# Nanobody substitutions against a glutamate decarboxylase

The target was glutamate decarboxylase from Bacillota bacterium, possibly a single domain of it: MWKVIYIAPSIHVAKRLKELLTAEGLLVTERALGGGETVSHGPIELLVPKSEAAEAHEILNRMLCSQAMGVRPRG

The starting nanobody, numbered sequentially along its chain, was: QVQLQESGGGLVQPGGSLRLSCAASGRDISDDYSSWFRQAPGKEREFVAVANWGLGIIFYADSVQGRFTVSRDDAKNTVYLQMNSLKPEDTAVYYCAILDIRDDSDDHYYWGQGTQVTVSA

This is the structural model for those sequences.
Amino acid sequence: MWKVIYIAPSIHVAKRLKELLTAEGLLVTERALGGGETVSHGPIELLVPKSEAAEAHEILNRMLCSQAMGVRPRG
Amino acid sequence: QVQLQESGGGLVQPGGSLRLSCAASGRDISDDYSSWFRQAPGKEREFVAVANWGLGIIFYADSVQGRFTVSRDDAKNTVYLQMNSLKPEDTAVYYCAILDIRDDSDDHYYWGQGTQVTVSA
Repeated sequence: MWKVIYIAPSIHVAKRLKELLTAEGLLVTERALGGGETVSHGPIELLVPKSEAAEAHEILNRMLCSQAMGVRPRG
Repeated sequence: QVQLQESGGGLVQPGGSLRLSCAASGRDISDDYSSWFRQAPGKEREFVAVANWGLGIIFYADSVQGRFTVSRDDAKNTVYLQMNSLKPEDTAVYYCAILDIRDDSDDHYYWGQGTQVTVSA
């Protein structure tokens, strides 16, 4: 069971966050906003197994004290 | 299970404003991700805006930043897109999409039928 835990503004931010979350031991996958459409340069969903969602949210909240969450999308 | 109906589109002059509505039925969408997309003739569908109020996620495509605003009315189970300072390049069919995060399965997007916005002198 996969849960969306964050929507990143761009693929660049998504990859960075995925790397950080994976380093924390989470299993992370990406999906284009709108369900699998990769041709747009729009936002990217980050998903984890449902059992990891609470931990993922905690890690993301800690990361909010850094500027990683403020990276603007690239068109 | 969830049905979405967009409304509020129409013909407007450059510099004008419109407010689009996305009325949801079937269940309460207050905890879901709400998004707007648009598609102009001959172009790919493009992201416009996304919001989840509980998670504090709200951001816009660069092309509409500062001109468009998302909001919601929980009592009406409706999401809005306020479009100000409209330009001819904003002409498109606008779609509301809801990502249902409450189900135990993956991949739960719901799409509306679209509403036409035309910005022309």

Every structure and binding outcome here was predicted by computer, and none was measured.

## CDR3 beside the target's Gly34 and Glu45

The way I see it, the first mutant, p.Ser105Pro with p.Tyr109Glu, was a predicted loss for binding against the parent sequence, meaning the best design so far. In CDR3, the binder's Ser105 had made no steady contact, but its Tyr109 had rested against the target's Gly34 and Glu45, hydrogen-bonding to Glu45 and to the Gly34 backbone. The mutant could not be placed reliably on the target. Swapping that ring for an acid beside another acid was a plausible cause, though proline may also have strained the loop.

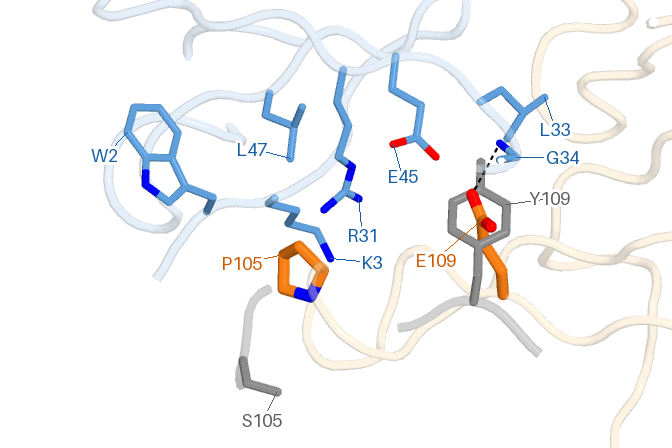
The p.Tyr109Glu and p.Ser105Pro sites near target Lys3, Gly34 and Glu45, with old side chains in gray, new ones in orange and target residues in blue. Each close-up shows one of several predicted models, with close polar atoms joined by dashes; some don't hold up in repeat predictions, and the text doesn't count them.

Together, p.Tyr33Phe and p.Tyr109Lys were a loss for modelled binding. The binder's Tyr33, in CDR1, had leaned on target Ile7, and phenylalanine preserved its ring. Lysine at 109 might have paired with target Glu45, yet no dependable binding arrangement emerged. Opposite charge was apparently not enough, although the two substitutions could not be separated.

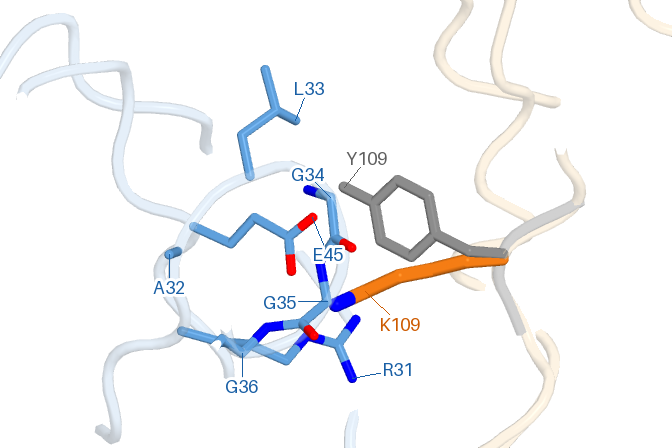
The p.Tyr109Lys substitution near target Gly34 and Glu45, with the mutant overlaid on the parent's pose.

Let's talk about p.Ser105Val with p.Tyr109Glu. This pair hurt predicted binding, and again the nanobody's position was uncertain. Valine spared the loop the constraint of proline without rescuing it, so suspicion fell on the shared loss of the binder's Tyr109. The parent sequence remained the starting design.

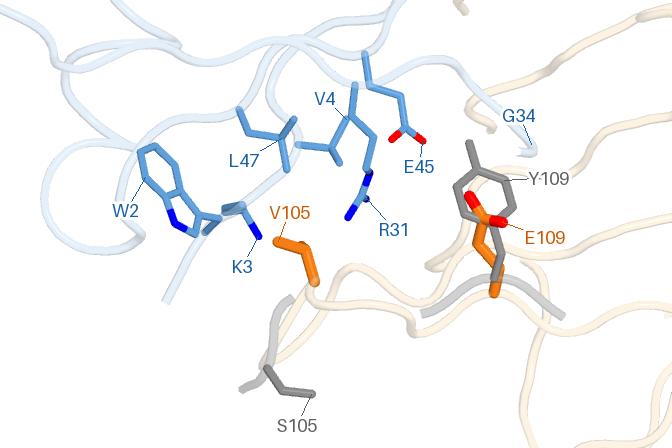
The p.Tyr109Glu and p.Ser105Val sites near target Lys3, Gly34 and Glu45.

## Along the target's N-terminal strand

Versus the parent sequence, p.Phe59Tyr with p.Asp106Asn was predicted to bind about equally well. In CDR2, the binder's Phe59 had covered target Ala8, Pro9 and Pro43, and tyrosine kept Ala8 and Pro9 but let go of Pro43. In CDR3, Asn106 settled against target Met1, which aspartate had only grazed. The binder's Leu55 also reached target Tyr6, and its Asp107 formed a salt bridge with target Lys3. These shifts brought no net benefit, and neither substitution was kept.

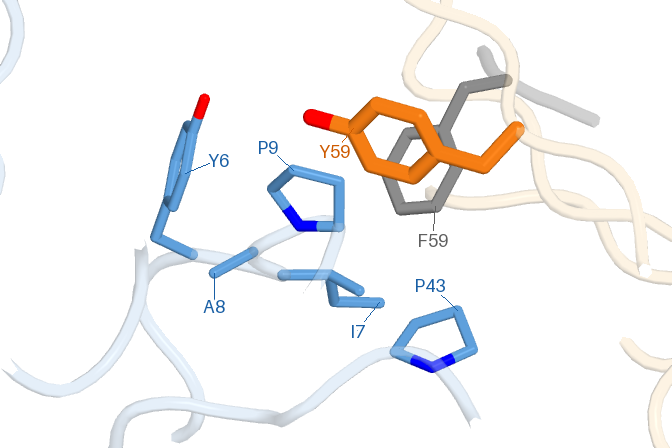
The p.Phe59Tyr substitution beside target Ala8, Pro9 and Pro43.

Predicted affinity for the mutant with p.Ile101Asn and p.Asp103Glu went up. In CDR3, Ile101 had merely brushed target Lys3 and Val4, whereas asparagine hydrogen-bonded to the Val4 backbone. An amide suits the exposed polar groups of a strand in a way that a hydrocarbon cannot. The binder's Glu103 stayed peripheral, skimming target Lys3 and now Lys50. Elsewhere, its Asp107 bridged to Lys3 and its Phe59 left target Pro43. The new hydrogen bond was an attractive explanation, but the credit belonged to the pair, and both entered the parent sequence.

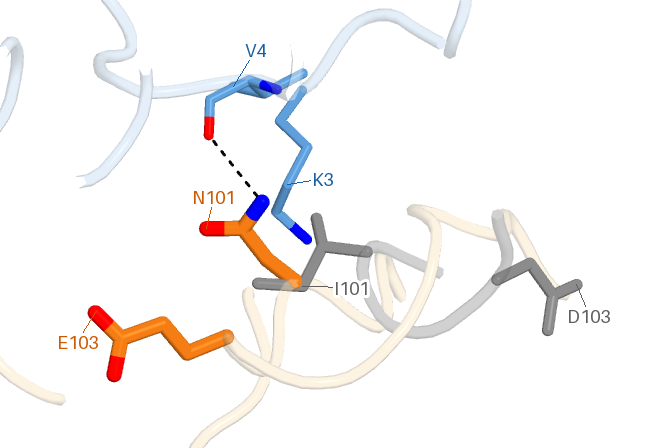
The p.Ile101Asn and p.Asp103Glu substitutions beside target Lys3 and Val4.

## Hydrophobic contacts and the flanks of CDR3

Carrying p.Val50Ile, the modelled complex appeared about as stable as the parent's. The binder's Val50, in CDR2, lay against target Ile7 and Leu33, and isoleucine met the same partners. The extra carbon seemed to fit this hydrophobic patch without adding anything useful, so valine stayed.

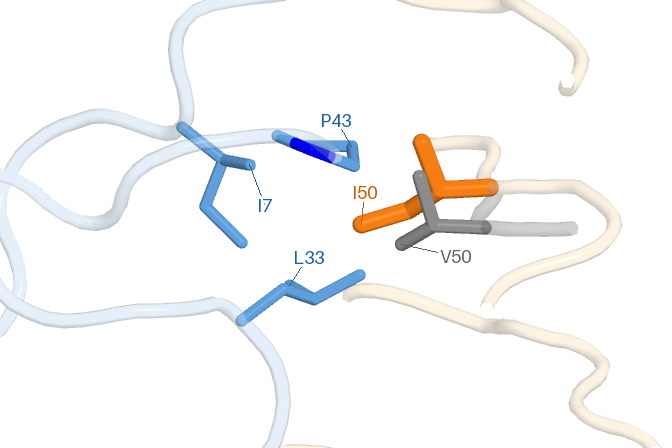
The p.Val50Ile substitution among target Ile7, Leu33 and Pro43.

As I read it, p.Leu99Pro was a large loss for predicted binding. The binder's Leu99, near the start of CDR3, had nestled against target Val4, and with proline there was no trustworthy placement at all. Proline shortens the hydrophobic reach, removes a backbone hydrogen-bond donor and restricts the chain. The damage could therefore have come from lost packing, a distorted loop or both.

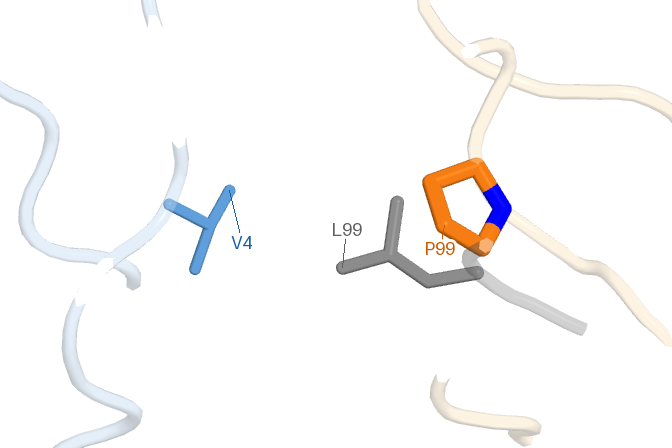
The p.Leu99Pro substitution next to target Val4.

The combination of p.Val50Leu and p.Ser105Leu was essentially binding-neutral in the prediction. The binder's Leu50 still touched target Ile7 and Leu33. Its Ser105 had by now acquired a hydrogen bond to target Lys3 through its own backbone, and leucine kept it, as one might expect of a main-chain contact. The binder's Phe59 regained target Pro43, while its Trp111 lost target Gly34. The parent sequence was unchanged.

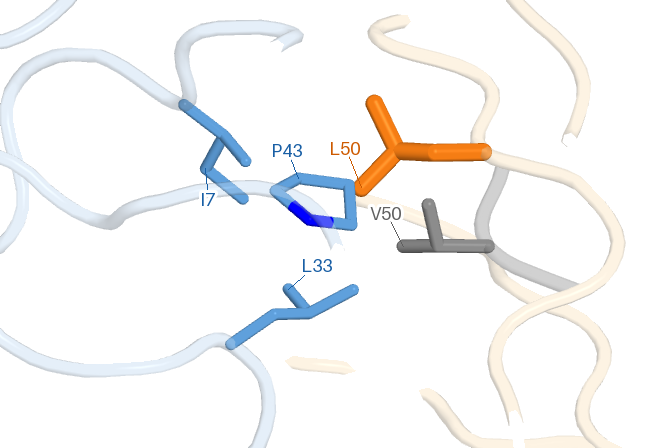
The p.Val50Leu substitution facing target Ile7, Leu33 and Pro43.

Let's turn to p.Tyr109Gly. It badly hurt predicted binding. The binder's tyrosine had been lying across target Gly34, Gly35 and Glu45, with its hydrogen bonds to Gly34 and Glu45 intact, and without that side chain no convincing complex formed. This time the position was changed alone, so its importance was clear. Glycines leave the target's backbone exposed, which probably suited a flat ring with a polar tip.

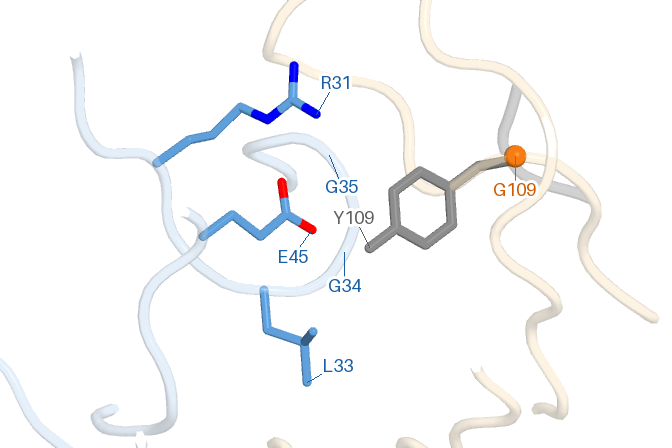
The p.Tyr109Gly substitution near target Gly34, Gly35 and Glu45, with the mutant superimposed on the parent's pose.

## CDR1 and CDR2 around the target's Ile7 and Leu33

Versus the parent sequence, p.Ser35Glu was predicted to bind better. The binder's Ser35, in CDR1, had scarcely reached target Leu33, and the longer glutamate pressed against it. It also brought a negative charge close to target Glu45, which would ordinarily be unfavorable. I inferred that the added packing outweighed the repulsion, though the contacts did not show that the charge itself was useful. Glu35 was carried forward.

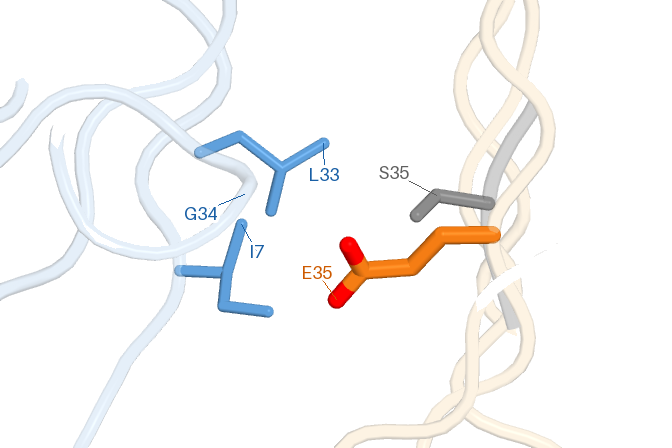
The p.Ser35Glu substitution near target Ile7, Leu33 and Gly34.

With p.Gly54Asn and p.Phe59Met, both in CDR2, predicted affinity rose. Binder position 54 had no lasting contact before or after. At 59, phenylalanine had been touching only target Pro9, while methionine spanned Ile7, Pro9 and Pro43, perhaps because a flexible chain followed that surface better than a rigid ring. In the binder's framework, Phe37 picked up target Thr38 and Glu44 picked up target Val39. Neither substitution was tested alone, and both joined the parent sequence.

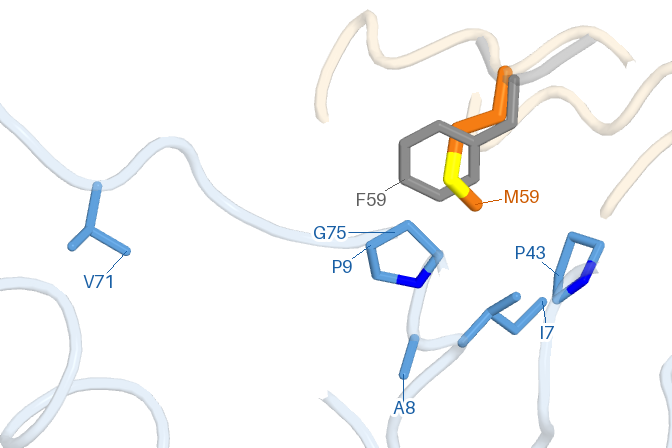
The p.Phe59Met substitution with target Ile7, Pro9 and Pro43.

With p.Val50Ile tried again in this new background, the complex appeared as stable as the parent's in the prediction. Valine now touched only target Leu33, and isoleucine added Ile7, but the binder's Met59 lost Ile7 in turn. Its Phe37 and Glu44 also exchanged partners along target Thr38 to Ser40. Contacts seemed to have been redistributed without profit, and valine was retained.

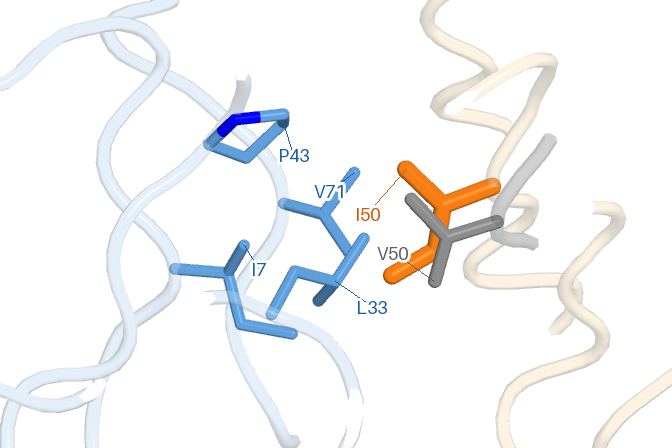
The p.Val50Ile substitution beside target Ile7, Leu33 and Pro43.

## The three binding loops

To my eye, p.Asn52His with p.Asn101Glu was a heavy loss for predicted binding. The binder's Asn52, in CDR2, had had no regular partner, whereas its Asn101 had bonded to the target's Val4 backbone. The mutant found no reliable position. Glutamate normally cannot donate a side-chain hydrogen bond as asparagine does, which may have mattered, but histidine could also have disturbed CDR2.

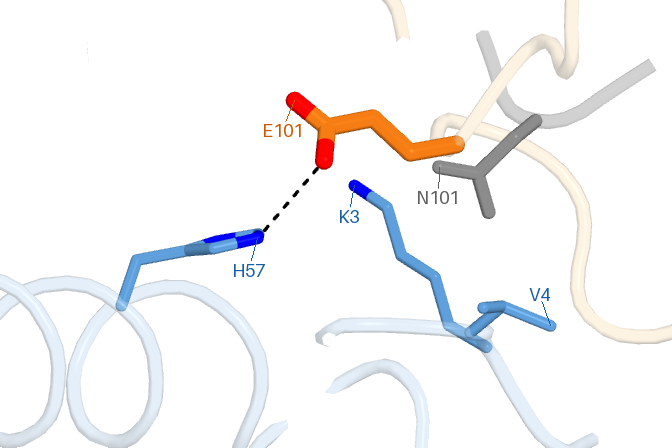
The p.Asn101Glu substitution near target Lys3 and Val4.

The pair p.Ile57Phe and p.Asn101Leu was a major loss for computed binding. In CDR2, Phe57 reached target Ile7, where isoleucine had no steady contact. The binder's Leu101 gave up the bond to target Val4 and used its own backbone to bond to Lys3. The nanobody shifted, bringing its Asp106 and Asp107 to target Trp2 and Val4, but separating its Phe37, Glu44 and Met59 from Thr38, Val39 and Ile7, respectively. Either the bulkier ring or the missing amide could have driven that move.

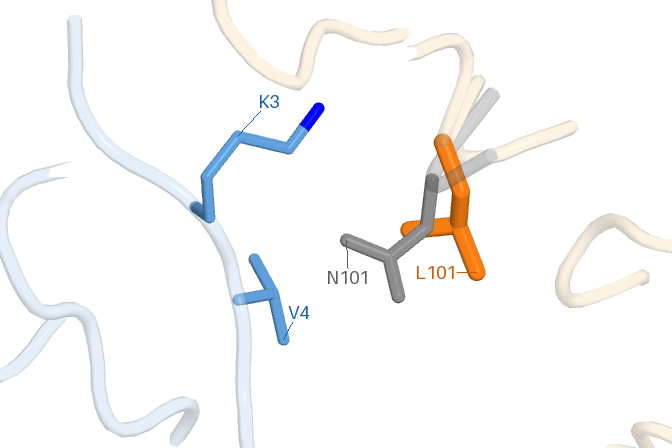
The p.Asn101Leu substitution beside target Lys3 and Val4.

Let's consider p.Asp28Ser with p.Ser34Ala. They made no real difference to predicted binding. Neither of these CDR1 positions engaged the target consistently, before or after, which probably explained the tolerance. The binder's Phe47 gained a contact with target Gly42 to no evident effect, and the parent sequence stood.

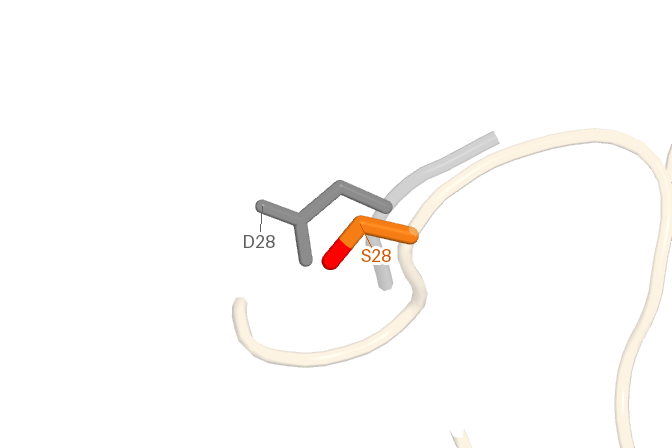
The p.Asp28Ser site, with no target residue close enough to be drawn.

Compared with the parent sequence, p.Tyr109His was predicted to bind far worse. The binder's histidine only grazed target Glu45, losing tyrosine's hydrogen bonds and its hold on Gly34 and Gly35. The nanobody moved, and although its Val50 gained target Ile7, its Glu35, Phe37 and Glu44 lost Leu33, Thr38 and Val39, respectively. Being aromatic and polar was evidently insufficient, perhaps because the smaller ring lacked tyrosine's reach.

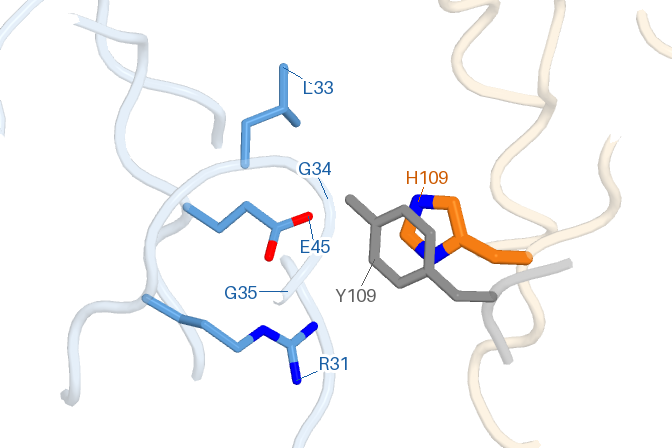
The p.Tyr109His substitution near target Gly34, Gly35 and Glu45.

For the mutant with p.Asn52Tyr and p.Asp106Tyr, predicted affinity fell sharply. Binder position 52 remained out of steady contact. The binder's Asp106 had both touched target Met1 and formed a salt bridge with Lys50, and tyrosine kept only Met1. Its Asn101 lost the bond to target Val4, and its Asp107 abandoned Lys3 for a salt bridge with Arg31. Asparagine at 106 had been tolerated earlier, before the Lys50 bridge existed, so bulk or context may have mattered as well as charge. An indirect effect from position 52 also remained possible.

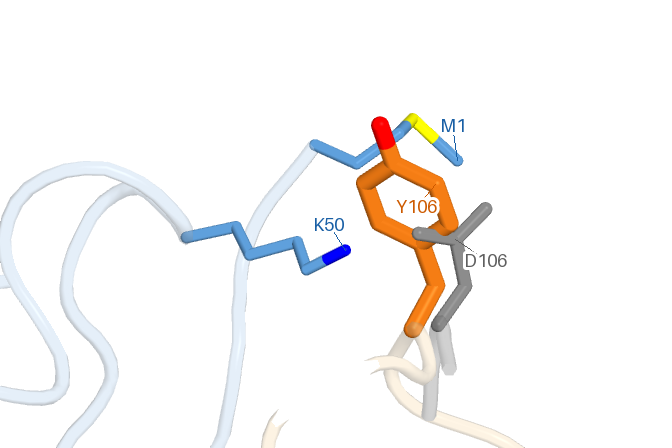
The p.Asp106Tyr substitution beside target Met1 and Lys50.

Carrying p.Ser105Gly and p.Tyr109His, the modelled complex appeared much less stable than the parent's. The binder's Gly105 preserved the main-chain bond to target Lys3, but its His109 held none of tyrosine's contacts. The nanobody shifted again, and its Phe37, Glu44 and Trp111 came away from target Thr38, Val39 and Gly34, respectively. Histidine alone had already caused a large drop, and any flexibility from glycine failed to compensate.

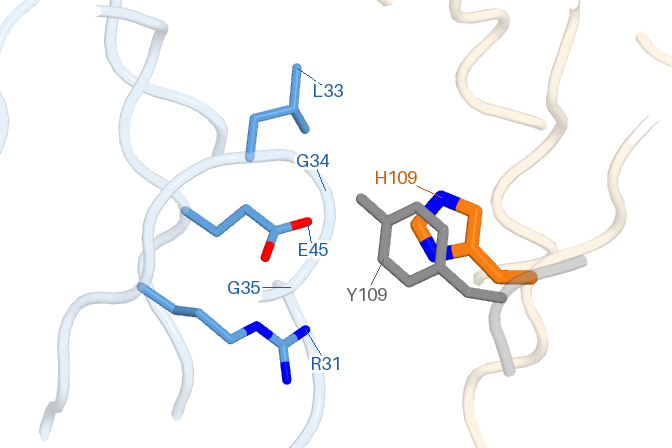
The p.Tyr109His substitution with target Gly34, Gly35 and Glu45.

## The whole interface

The best design carried p.Ser35Glu, p.Gly54Asn, p.Phe59Met, p.Ile101Asn and p.Asp103Glu. It was predicted to bind far better than the starting nanobody, with a confidently modelled interface.

Its sequence was: QVQLQESGGGLVQPGGSLRLSCAASGRDISDDYSEWFRQAPGKEREFVAVANWNLGIIMYADSVQGRFTVSRDDAKNTVYLQMNSLKPEDTAVYYCAILDNREDSDDHYYWGQGTQVTVSA

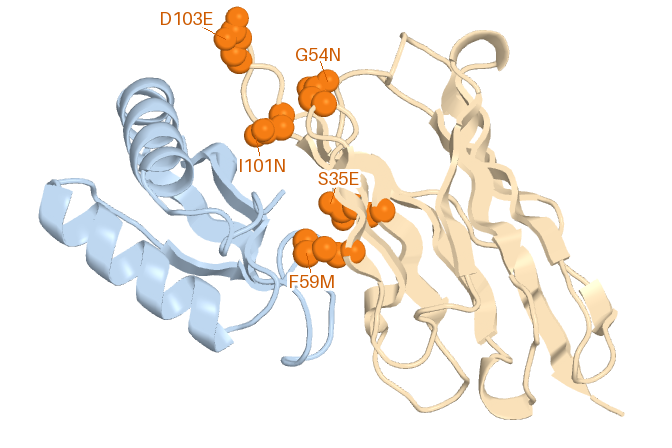
The whole final complex, with the target in pale blue, the binder in pale orange and side chains that differ from the start as orange spheres.

So what did this target want? Most clearly, the predictions favored tyrosine at binder position 109, lying over target Gly34 and Gly35 and hydrogen-bonding to Glu45 and the Gly34 backbone. Along the target's N-terminal strand, they favored a hydrophobic Leu99 and a polar Asn101 at Val4, with the binder's acidic Asp106 and Asp107 facing Lys50 and Lys3. Support for Asn101 and Asp106 came from paired substitutions, and Asp107 was never varied.

Around target Ile7, Pro9, Leu33 and Pro43, the predictions favored close packing, with the longer glutamate at binder position 35 and, alongside Asn54, a flexible methionine at 59. Valine, isoleucine and leucine all served at 50. The binder's Tyr33, Phe37, Phe47 and Trp111 supplied aromatic contacts, though their individual worth was not established.

The predictions argued against replacing the binder's Tyr109 or putting proline at 99. More tentatively, they disfavored mutants that removed the amide at 101, put a bulky ring at 106, or enlarged 52 or 57, even when new contacts appeared elsewhere.